# Binder design against a sulfurtransferase TusA family protein

The target was a sulfurtransferase TusA family protein from Synechococcaceae.

Target sequence: MNAAVPAASGGGDQTPEEAPEQIAIAACLDLVGTPCPLNFIRTRLALERIPDGAWLQVDLDPGEPLTMVSQGIAADGHGLRQAARNDGSVRLWIRRHGA

Starting binder: SREFERFVRENSPEIRERLRRLEEIVRRNPGDEEARFYEMYLRKMYEGMLEARRGGEYTEEDRREHIKIMREPMRDAKDFIRRNQ

Structure prediction before any mutation:
Amino acid sequence: MNAAVPAASGGGDQTPEEAPEQIAIAACLDLVGTPCPLNFIRTRLALERIPDGAWLQVDLDPGEPLTMVSQGIAADGHGLRQAARNDGSVRLWIRRHGA
Amino acid sequence: SREFERFVRENSPEIRERLRRLEEIVRRNPGDEEARFYEMYLRKMYEGMLEARRGGEYTEEDRREHIKIMREPMRDAKDFIRRNQ
């Protein structure tokens, strides 16, 4: 209770897990303005060209582009992180096979 | 390319049939995100092939990759339709 509060304010870390500065990017794609499915095809081509476990950065339009690429990539077993950008685009970091 | 055109011609009937079934599932269940994804995936991949036939931004490398991965949305649609009958 309040009277027995430990000196450390510890507890589970509930901060969202986002650490983009720790990601070593093997390749970058700017696909803002690129329509579906070309955006997805090019994402897949880029993933084939980086080592297993490496990260690909992709910038996309929100909406169908984001949905198609993010869900298609997740279905293939790749890891995925995303962040909205100030210009309305979305940045993805895709880890080949999530390893 | 000739391979790309042949693929589209030979597979369009089956793709259109699966799209019709997916559209019906989505219409009956508009909140089903999985159904919406499979319909969108197959639709966008197929419509993109039709546009790529007419030229546009596609390189030959893009076309080869498109053919290579087209089996995935076709297979996924078939399996999903079967699971949701």

All structures and binding effects here are model predictions, and experiments might show something different.

## The binder's loop and helix 3

The first step made the binder substitutions Glu57Ala + Tyr58Phe + Glu72Thr. Glu57 had made a backbone hydrogen bond to target Arg42, Tyr58 had rested on target Leu38 and Ile41, and Glu72 had paired with target Arg44. The predicted effect was neutral, so the starting design remained the parent sequence, the one on which further substitutions were made. Ala57 kept the backbone bond, while Phe58 held only Leu38. Thr72 let go of the target, but binder Glu65 took over the Arg44 salt bridge, perhaps compensating.

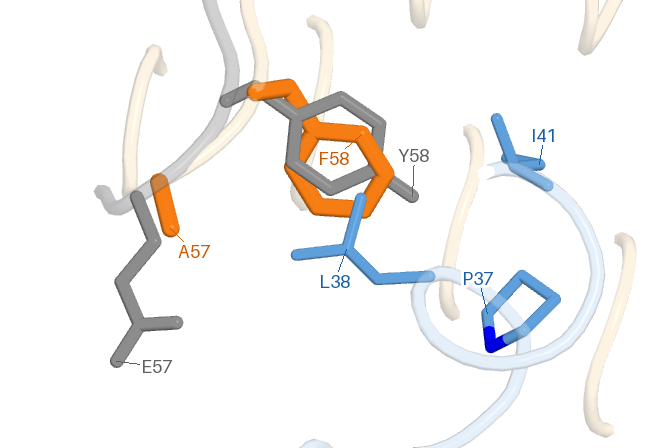
Tyr58Phe and Glu57Ala near target Pro37, Leu38 and Ile41, with old side chains gray, new ones orange and target residues blue. The close-ups each come from a single predicted structure, whose polar contacts are dashed; the discussion ignores those that don't recur across predictions.

Next came Tyr58His + Asp62Arg + His66Glu. Besides the Tyr58 contacts, this involved Asp62, which had touched target Leu38 and formed a salt bridge with Arg42, and His66, which had leaned on target Ile41. The variant was expected to be a far weaker binder. It could not be placed reliably, although an arginine facing target Arg42 would plausibly turn attraction into repulsion.

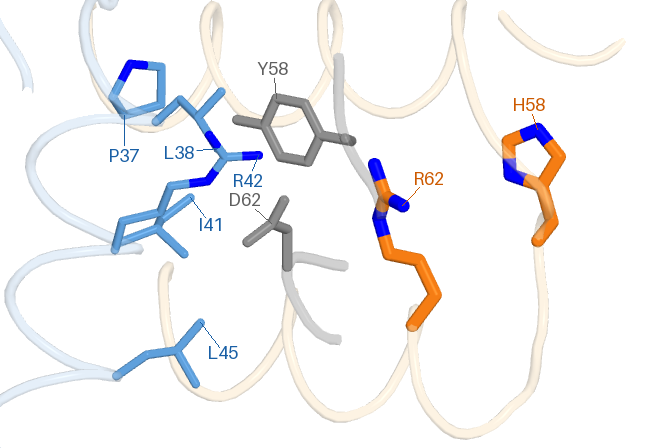
Asp62Arg and Tyr58His, with the variant laid onto the parent's pose beside target Leu38, Ile41 and Arg42.

## Helices 2 and 3 on the nonpolar surface

In Met45Ala + His66Tyr, the outgoing methionine had lain against target Pro37 and Met68, and the histidine against target Ile41. The predicted effect was strongly negative. Ala45 only grazed Pro37, whereas Tyr66 reached both Pro37 and Ile41. Lost packing at 45 or excess bulk at 66 could have been responsible.

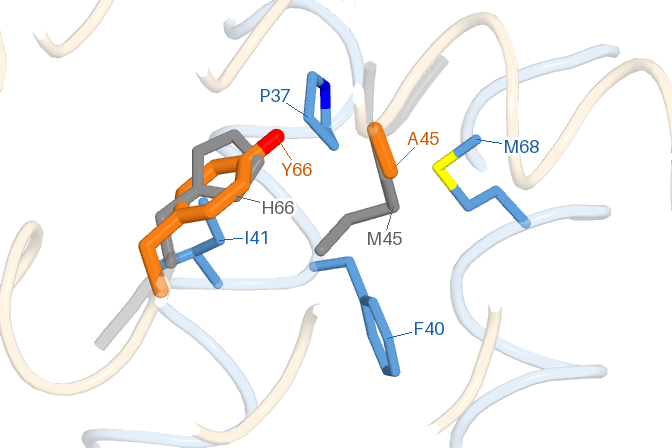
His66Tyr and Met45Ala with target Pro37, Phe40, Ile41 and Met68.

Met40Ile + Glu65Val + His66Gln replaced residues that had contacted target Met68, the Ile41 and Leu45 pair, and Ile41, respectively. This was a much poorer predicted binder. Val65 and Gln66 preserved their packing partners, but Ile40 left Met68 and merely brushed target Glu64. That loss may have mattered, as may putting two β-branched residues into helices.

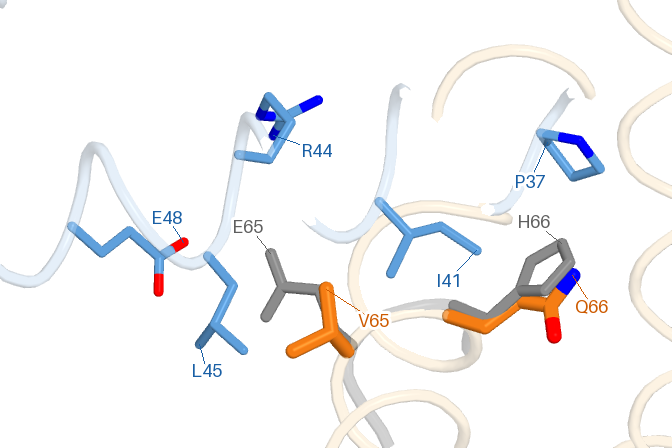
Glu65Val and His66Gln beside target Ile41, Arg44, Leu45 and Glu48.

The following step was Lys44Asp + Tyr58His + Glu72Ala. Binder Lys44 had lain along target Met68 and paired with Glu64, Tyr58 had covered target Leu38 and Ile41, and Glu72 had engaged target Arg44. The combination was predicted to be severely deleterious, and no dependable pose emerged. Repulsion between Asp44 and target Glu64 was one reasonable suspect, though it was never tested alone.

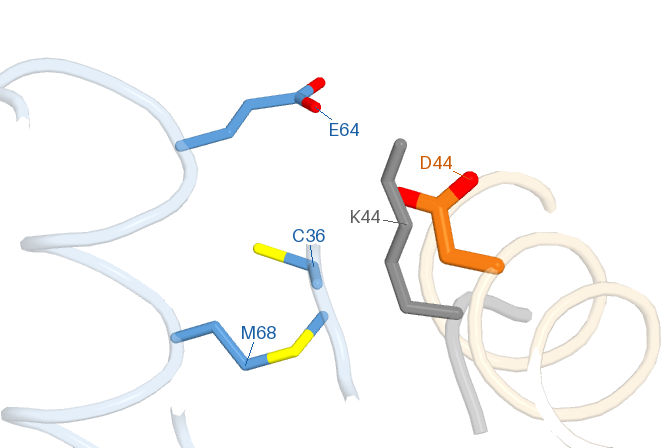
Lys44Asp with target Cys36, Glu64 and Met68.

Phe37Leu + Tyr58Gly + Ile69Val altered Tyr58 again, along with Phe37, which had sat against target Gln71, and Ile69, which had met target Ile41 and Arg44. A far weaker binder was expected, and its position on the target was uncertain. Shrinking three packing residues at once probably removed too much nonpolar surface.

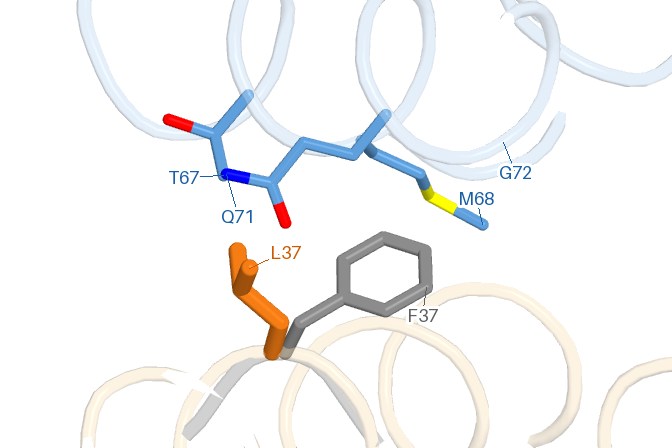
Phe37Leu, with the variant superposed on the parent's pose near target Thr67, Met68 and Gln71.

## Salt bridges around the patch

Gly48Asp + Glu72Arg changed a glycine that had skimmed target Pro37 and the glutamate that had paired with target Arg44 close to target Asp76. The effect was predicted to be strongly negative. Arg72 formed a salt bridge with Asp76 and touched target Ala75, Asp48 pressed against Pro37, and binder Lys68 lost its bridge to target Glu48. The cost of holding a carboxylate against a nonpolar proline may have outweighed the new pairing.

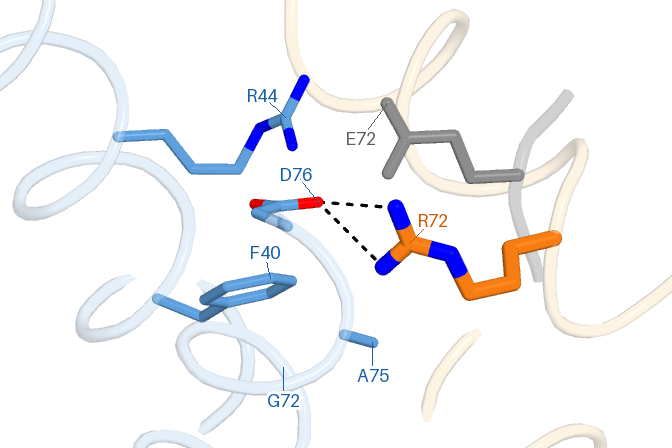
Glu72Arg among target Phe40, Arg44, Ala75 and Asp76.

With Met40His + Lys44Pro + Asp62Ala, the old residues had supplied packing against target Met68 and Leu38, and salt bridges to target Glu64 and Arg42. The result was a far poorer predicted binder, with no trustworthy docking arrangement. Proline probably disturbed helix 2, and neither it nor alanine could maintain a salt bridge.

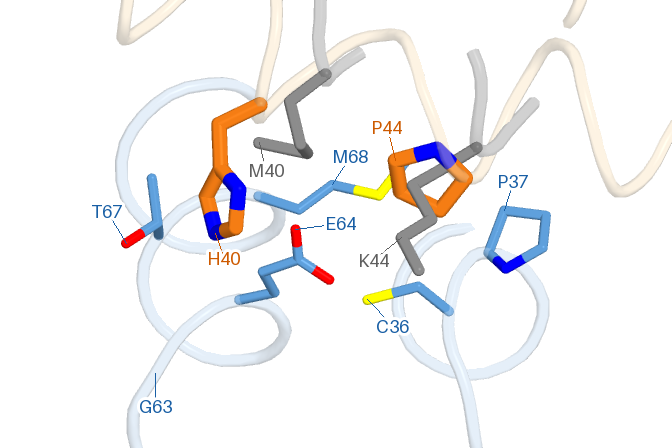
Lys44Pro and Met40His, with the variant laid onto the parent's pose by target Glu64, Thr67 and Met68.

Glu61Ala + Glu72Ile followed. Glu61 had lain across target Leu45 and paired with Arg49, while Glu72 had paired with target Arg44. The substitutions were predicted to be deleterious, though less severely. Ala61 scarcely reached Leu45, Ile72 made no lasting contact, and binder Glu65 again picked up Arg44. Since Glu72 had been replaced without net cost in the first step, losing Glu61 seemed the likelier cause.

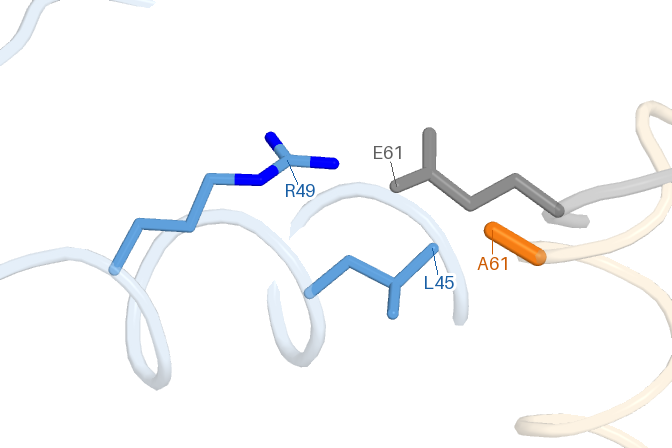
Glu61Ala opposite target Leu45 and Arg49.

Glu57Gln + Asp62Phe addressed both binder residues that had held target Arg42, through a backbone hydrogen bond and a salt bridge respectively. This variant was expected to bind much more weakly. Phe62 spread over target Leu38, Ile41 and Leu45, but both links to Arg42 disappeared and binder Tyr58 lost its packing. The ring's extra coverage apparently could not repay those losses.

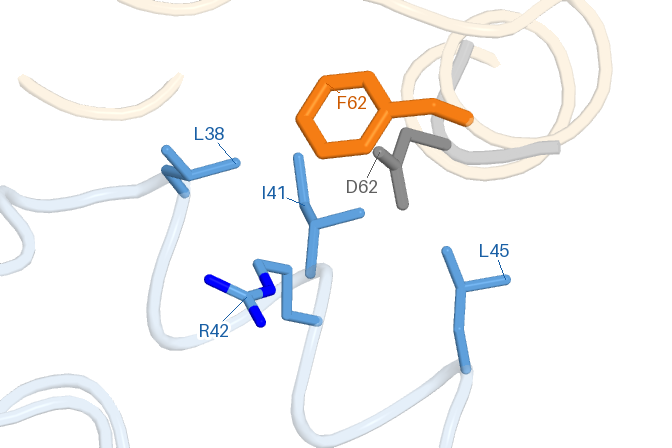
Asp62Phe, with the old binder laid onto the new pose at target Leu38, Ile41, Arg42 and Leu45.

## Around target Met68 and Arg42

Still working on the starting sequence, Met40Phe + His66Asn replaced the methionine on target Met68 and the histidine on target Ile41. The predicted effect was positive, and this became the parent sequence. Binder Phe40 lay against target Glu64 and Thr67, and Asn66 kept Ile41. Elsewhere, binder Met45, Asp62 and Glu65 gained packing, while Tyr41 and Tyr58 lost some and Lys68 lost its salt bridge. The broad ring may have fitted this target helix better, but the two substitutions were not separated.

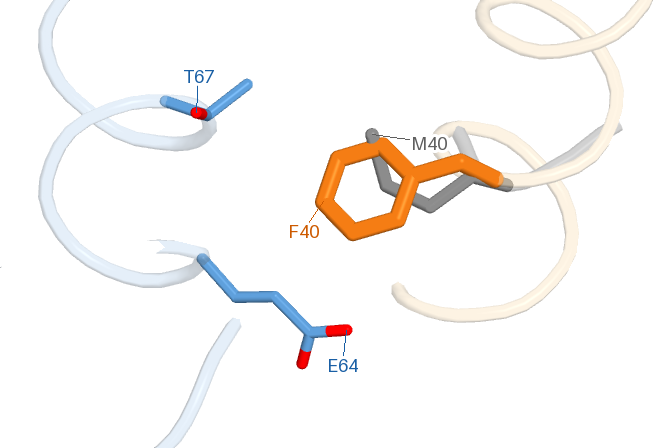
Met40Phe, with the old binder laid onto the new pose beside target Glu64 and Thr67.

Then came Asp62Glu + Asp76Gly. Asp62 had by now been touching target Leu38, Ile41 and Arg42, whereas binder Asp76 had only a glancing contact with target Met1. The pair was predicted to be neutral and was not retained. Glu62 preserved the Arg42 salt bridge but left Leu38, and Gly76 had no persistent partner. Either acidic side chain seemed acceptable at 62.

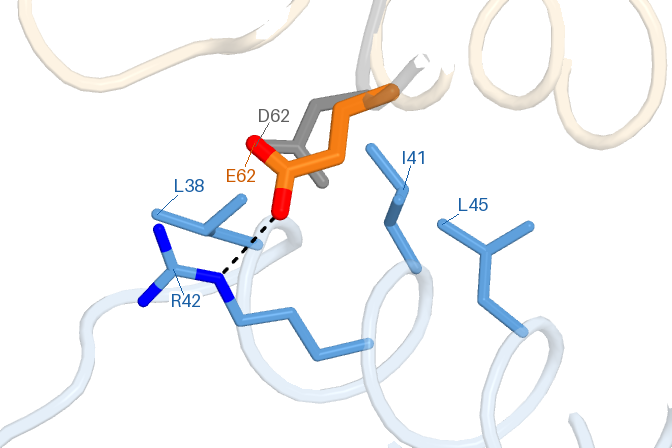
Asp62Glu with target Leu38, Ile41, Arg42 and Leu45.

Tyr41Arg + Met45Thr + Asp62Glu revisited that Arg42 partner. Binder Tyr41 had rested on target Met68, and Met45 on target Pro37, Phe40 and Met68. This was a better predicted binder, and all three substitutions entered the parent sequence. Arg41 kept Met68 and added a hydrogen bond to target Gln71, Thr45 made only faint contacts, and Glu62 held its salt bridge. Binder Phe37 also gained target Thr67, and binder Phe40 gained Met68. Arginine, with a nonpolar stem and a polar tip, was a plausible source of the gain, though not an isolated one.

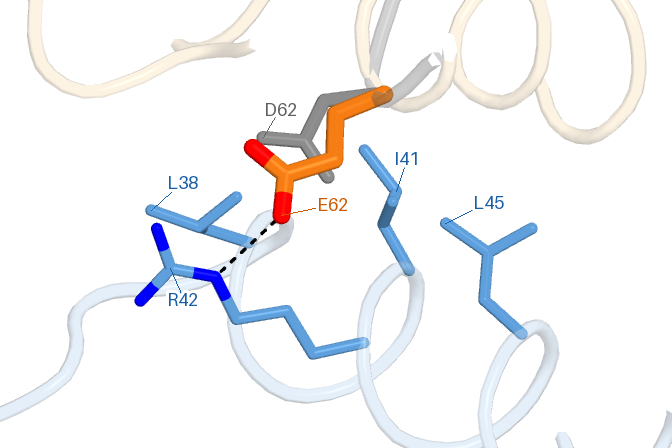
Asp62Glu facing target Arg42, with Leu38, Ile41 and Leu45 nearby.

## Helix 3 and the outer surface

In Glu33Leu + Glu61Asp + Ile69Ala, Glu33 had had no regular target partner, Glu61 had reached target Leu45 and Arg49, and Ile69 had nestled among target Pro37, Phe40, Ile41 and Arg44. The set was predicted to be highly deleterious. Leu33 stayed clear of the target, and Asp61 and Ala69 retained only marginal contacts. The hydrogen bonds from binder Arg41 and Glu57 vanished too, suggesting that the shorter side chains loosened the wider interface.

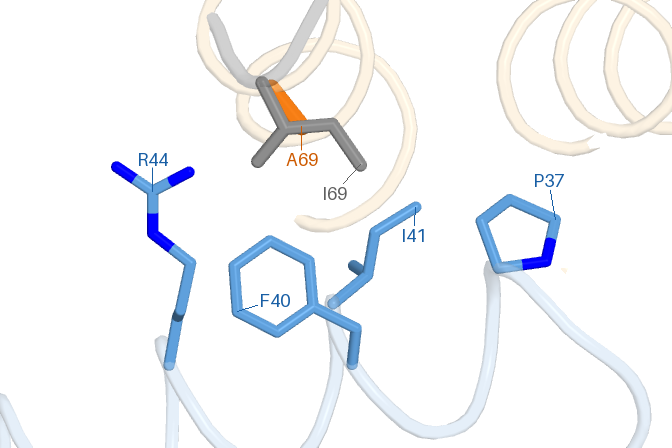
Ile69Ala amid target Pro37, Phe40, Ile41 and Arg44.

Of the residues changed in Arg53Gln + Glu65Met + Lys68Arg, only Glu65 had consistently met the target, covering Ile41 and Leu45 and bridging to Arg44 near the like-charged Glu48. Predicted binding was essentially unchanged, and the parent sequence stood. Met65 lay against target Ile41, Arg44 and Leu45, while Gln53 remained uninvolved. Arg68 paired with target Glu48 but approached target Arg44, so one mixture of attraction and repulsion may simply have replaced another.

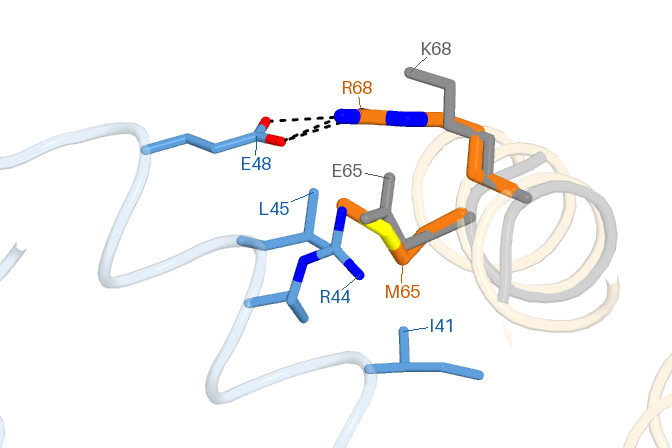
Glu65Met and Lys68Arg against target Ile41, Arg44, Leu45 and Glu48.

Glu17Arg + Asp32Ser changed residues in binder helix 1 and a loop, neither of which had held the target. The predicted effect was neutral, and the substitutions were not kept. Neither new residue engaged the target. Binder Arg41 lost its hydrogen bond and Glu61 its salt bridge, and the contacts did not explain why this cost so little.

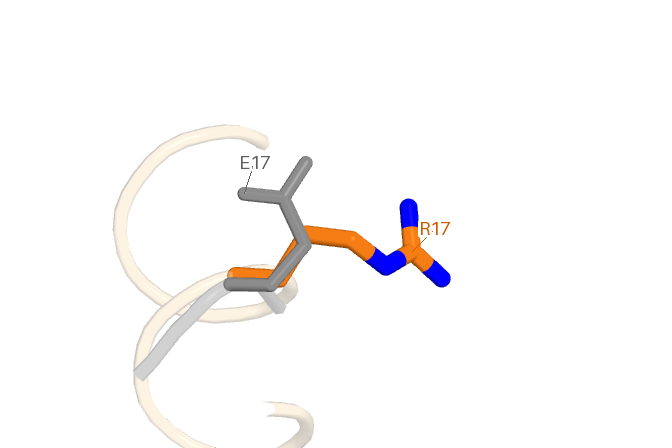
Glu17Arg, with no target residue close enough to draw.

## The interface as a whole

The best design carried Met40Phe + Tyr41Arg + Met45Thr + Asp62Glu + His66Asn. It was expected to be a far stronger binder than the starting design, and its interface was modelled with confidence.

Final binder: SREFERFVRENSPEIRERLRRLEEIVRRNPGDEEARFYEFRLRKTYEGMLEARRGGEYTEEERRENIKIMREPMRDAKDFIRRNQ

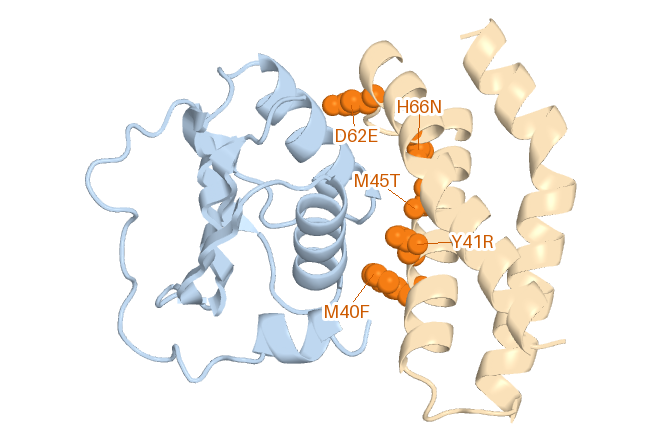
The whole final complex, with the target pale blue, the binder pale orange and side chains that differ from the start as orange spheres.

On binder helix 2, the predictions favored aromatic rings at 37 and 40 against the target helix bearing Thr67, Met68 and Gln71. Beside them they favored long basic side chains, with Arg41 reaching target Gln71 and Lys44 pairing with target Glu64. Position 45 did not need to be large, at least alongside Arg41.

On binder helix 3, they favored a substantial hydrophobic residue at 69 against target Pro37, Phe40 and Ile41, a glutamate at 61 long enough to reach target Arg49, and either acid at 62 for target Arg42. A compact asparagine served at 66, and glutamate or methionine at 65. In the loop, tyrosine or phenylalanine at 58 covered target Leu38, while position 57 contributed through its backbone.

The predictions disfavored variants that removed or reversed the charges at binder positions 44 and 62, shortened 61 or 69, put proline into helix 2, or set an acid against target Pro37. Because every step combined substitutions, these preferences for single positions remain inferences.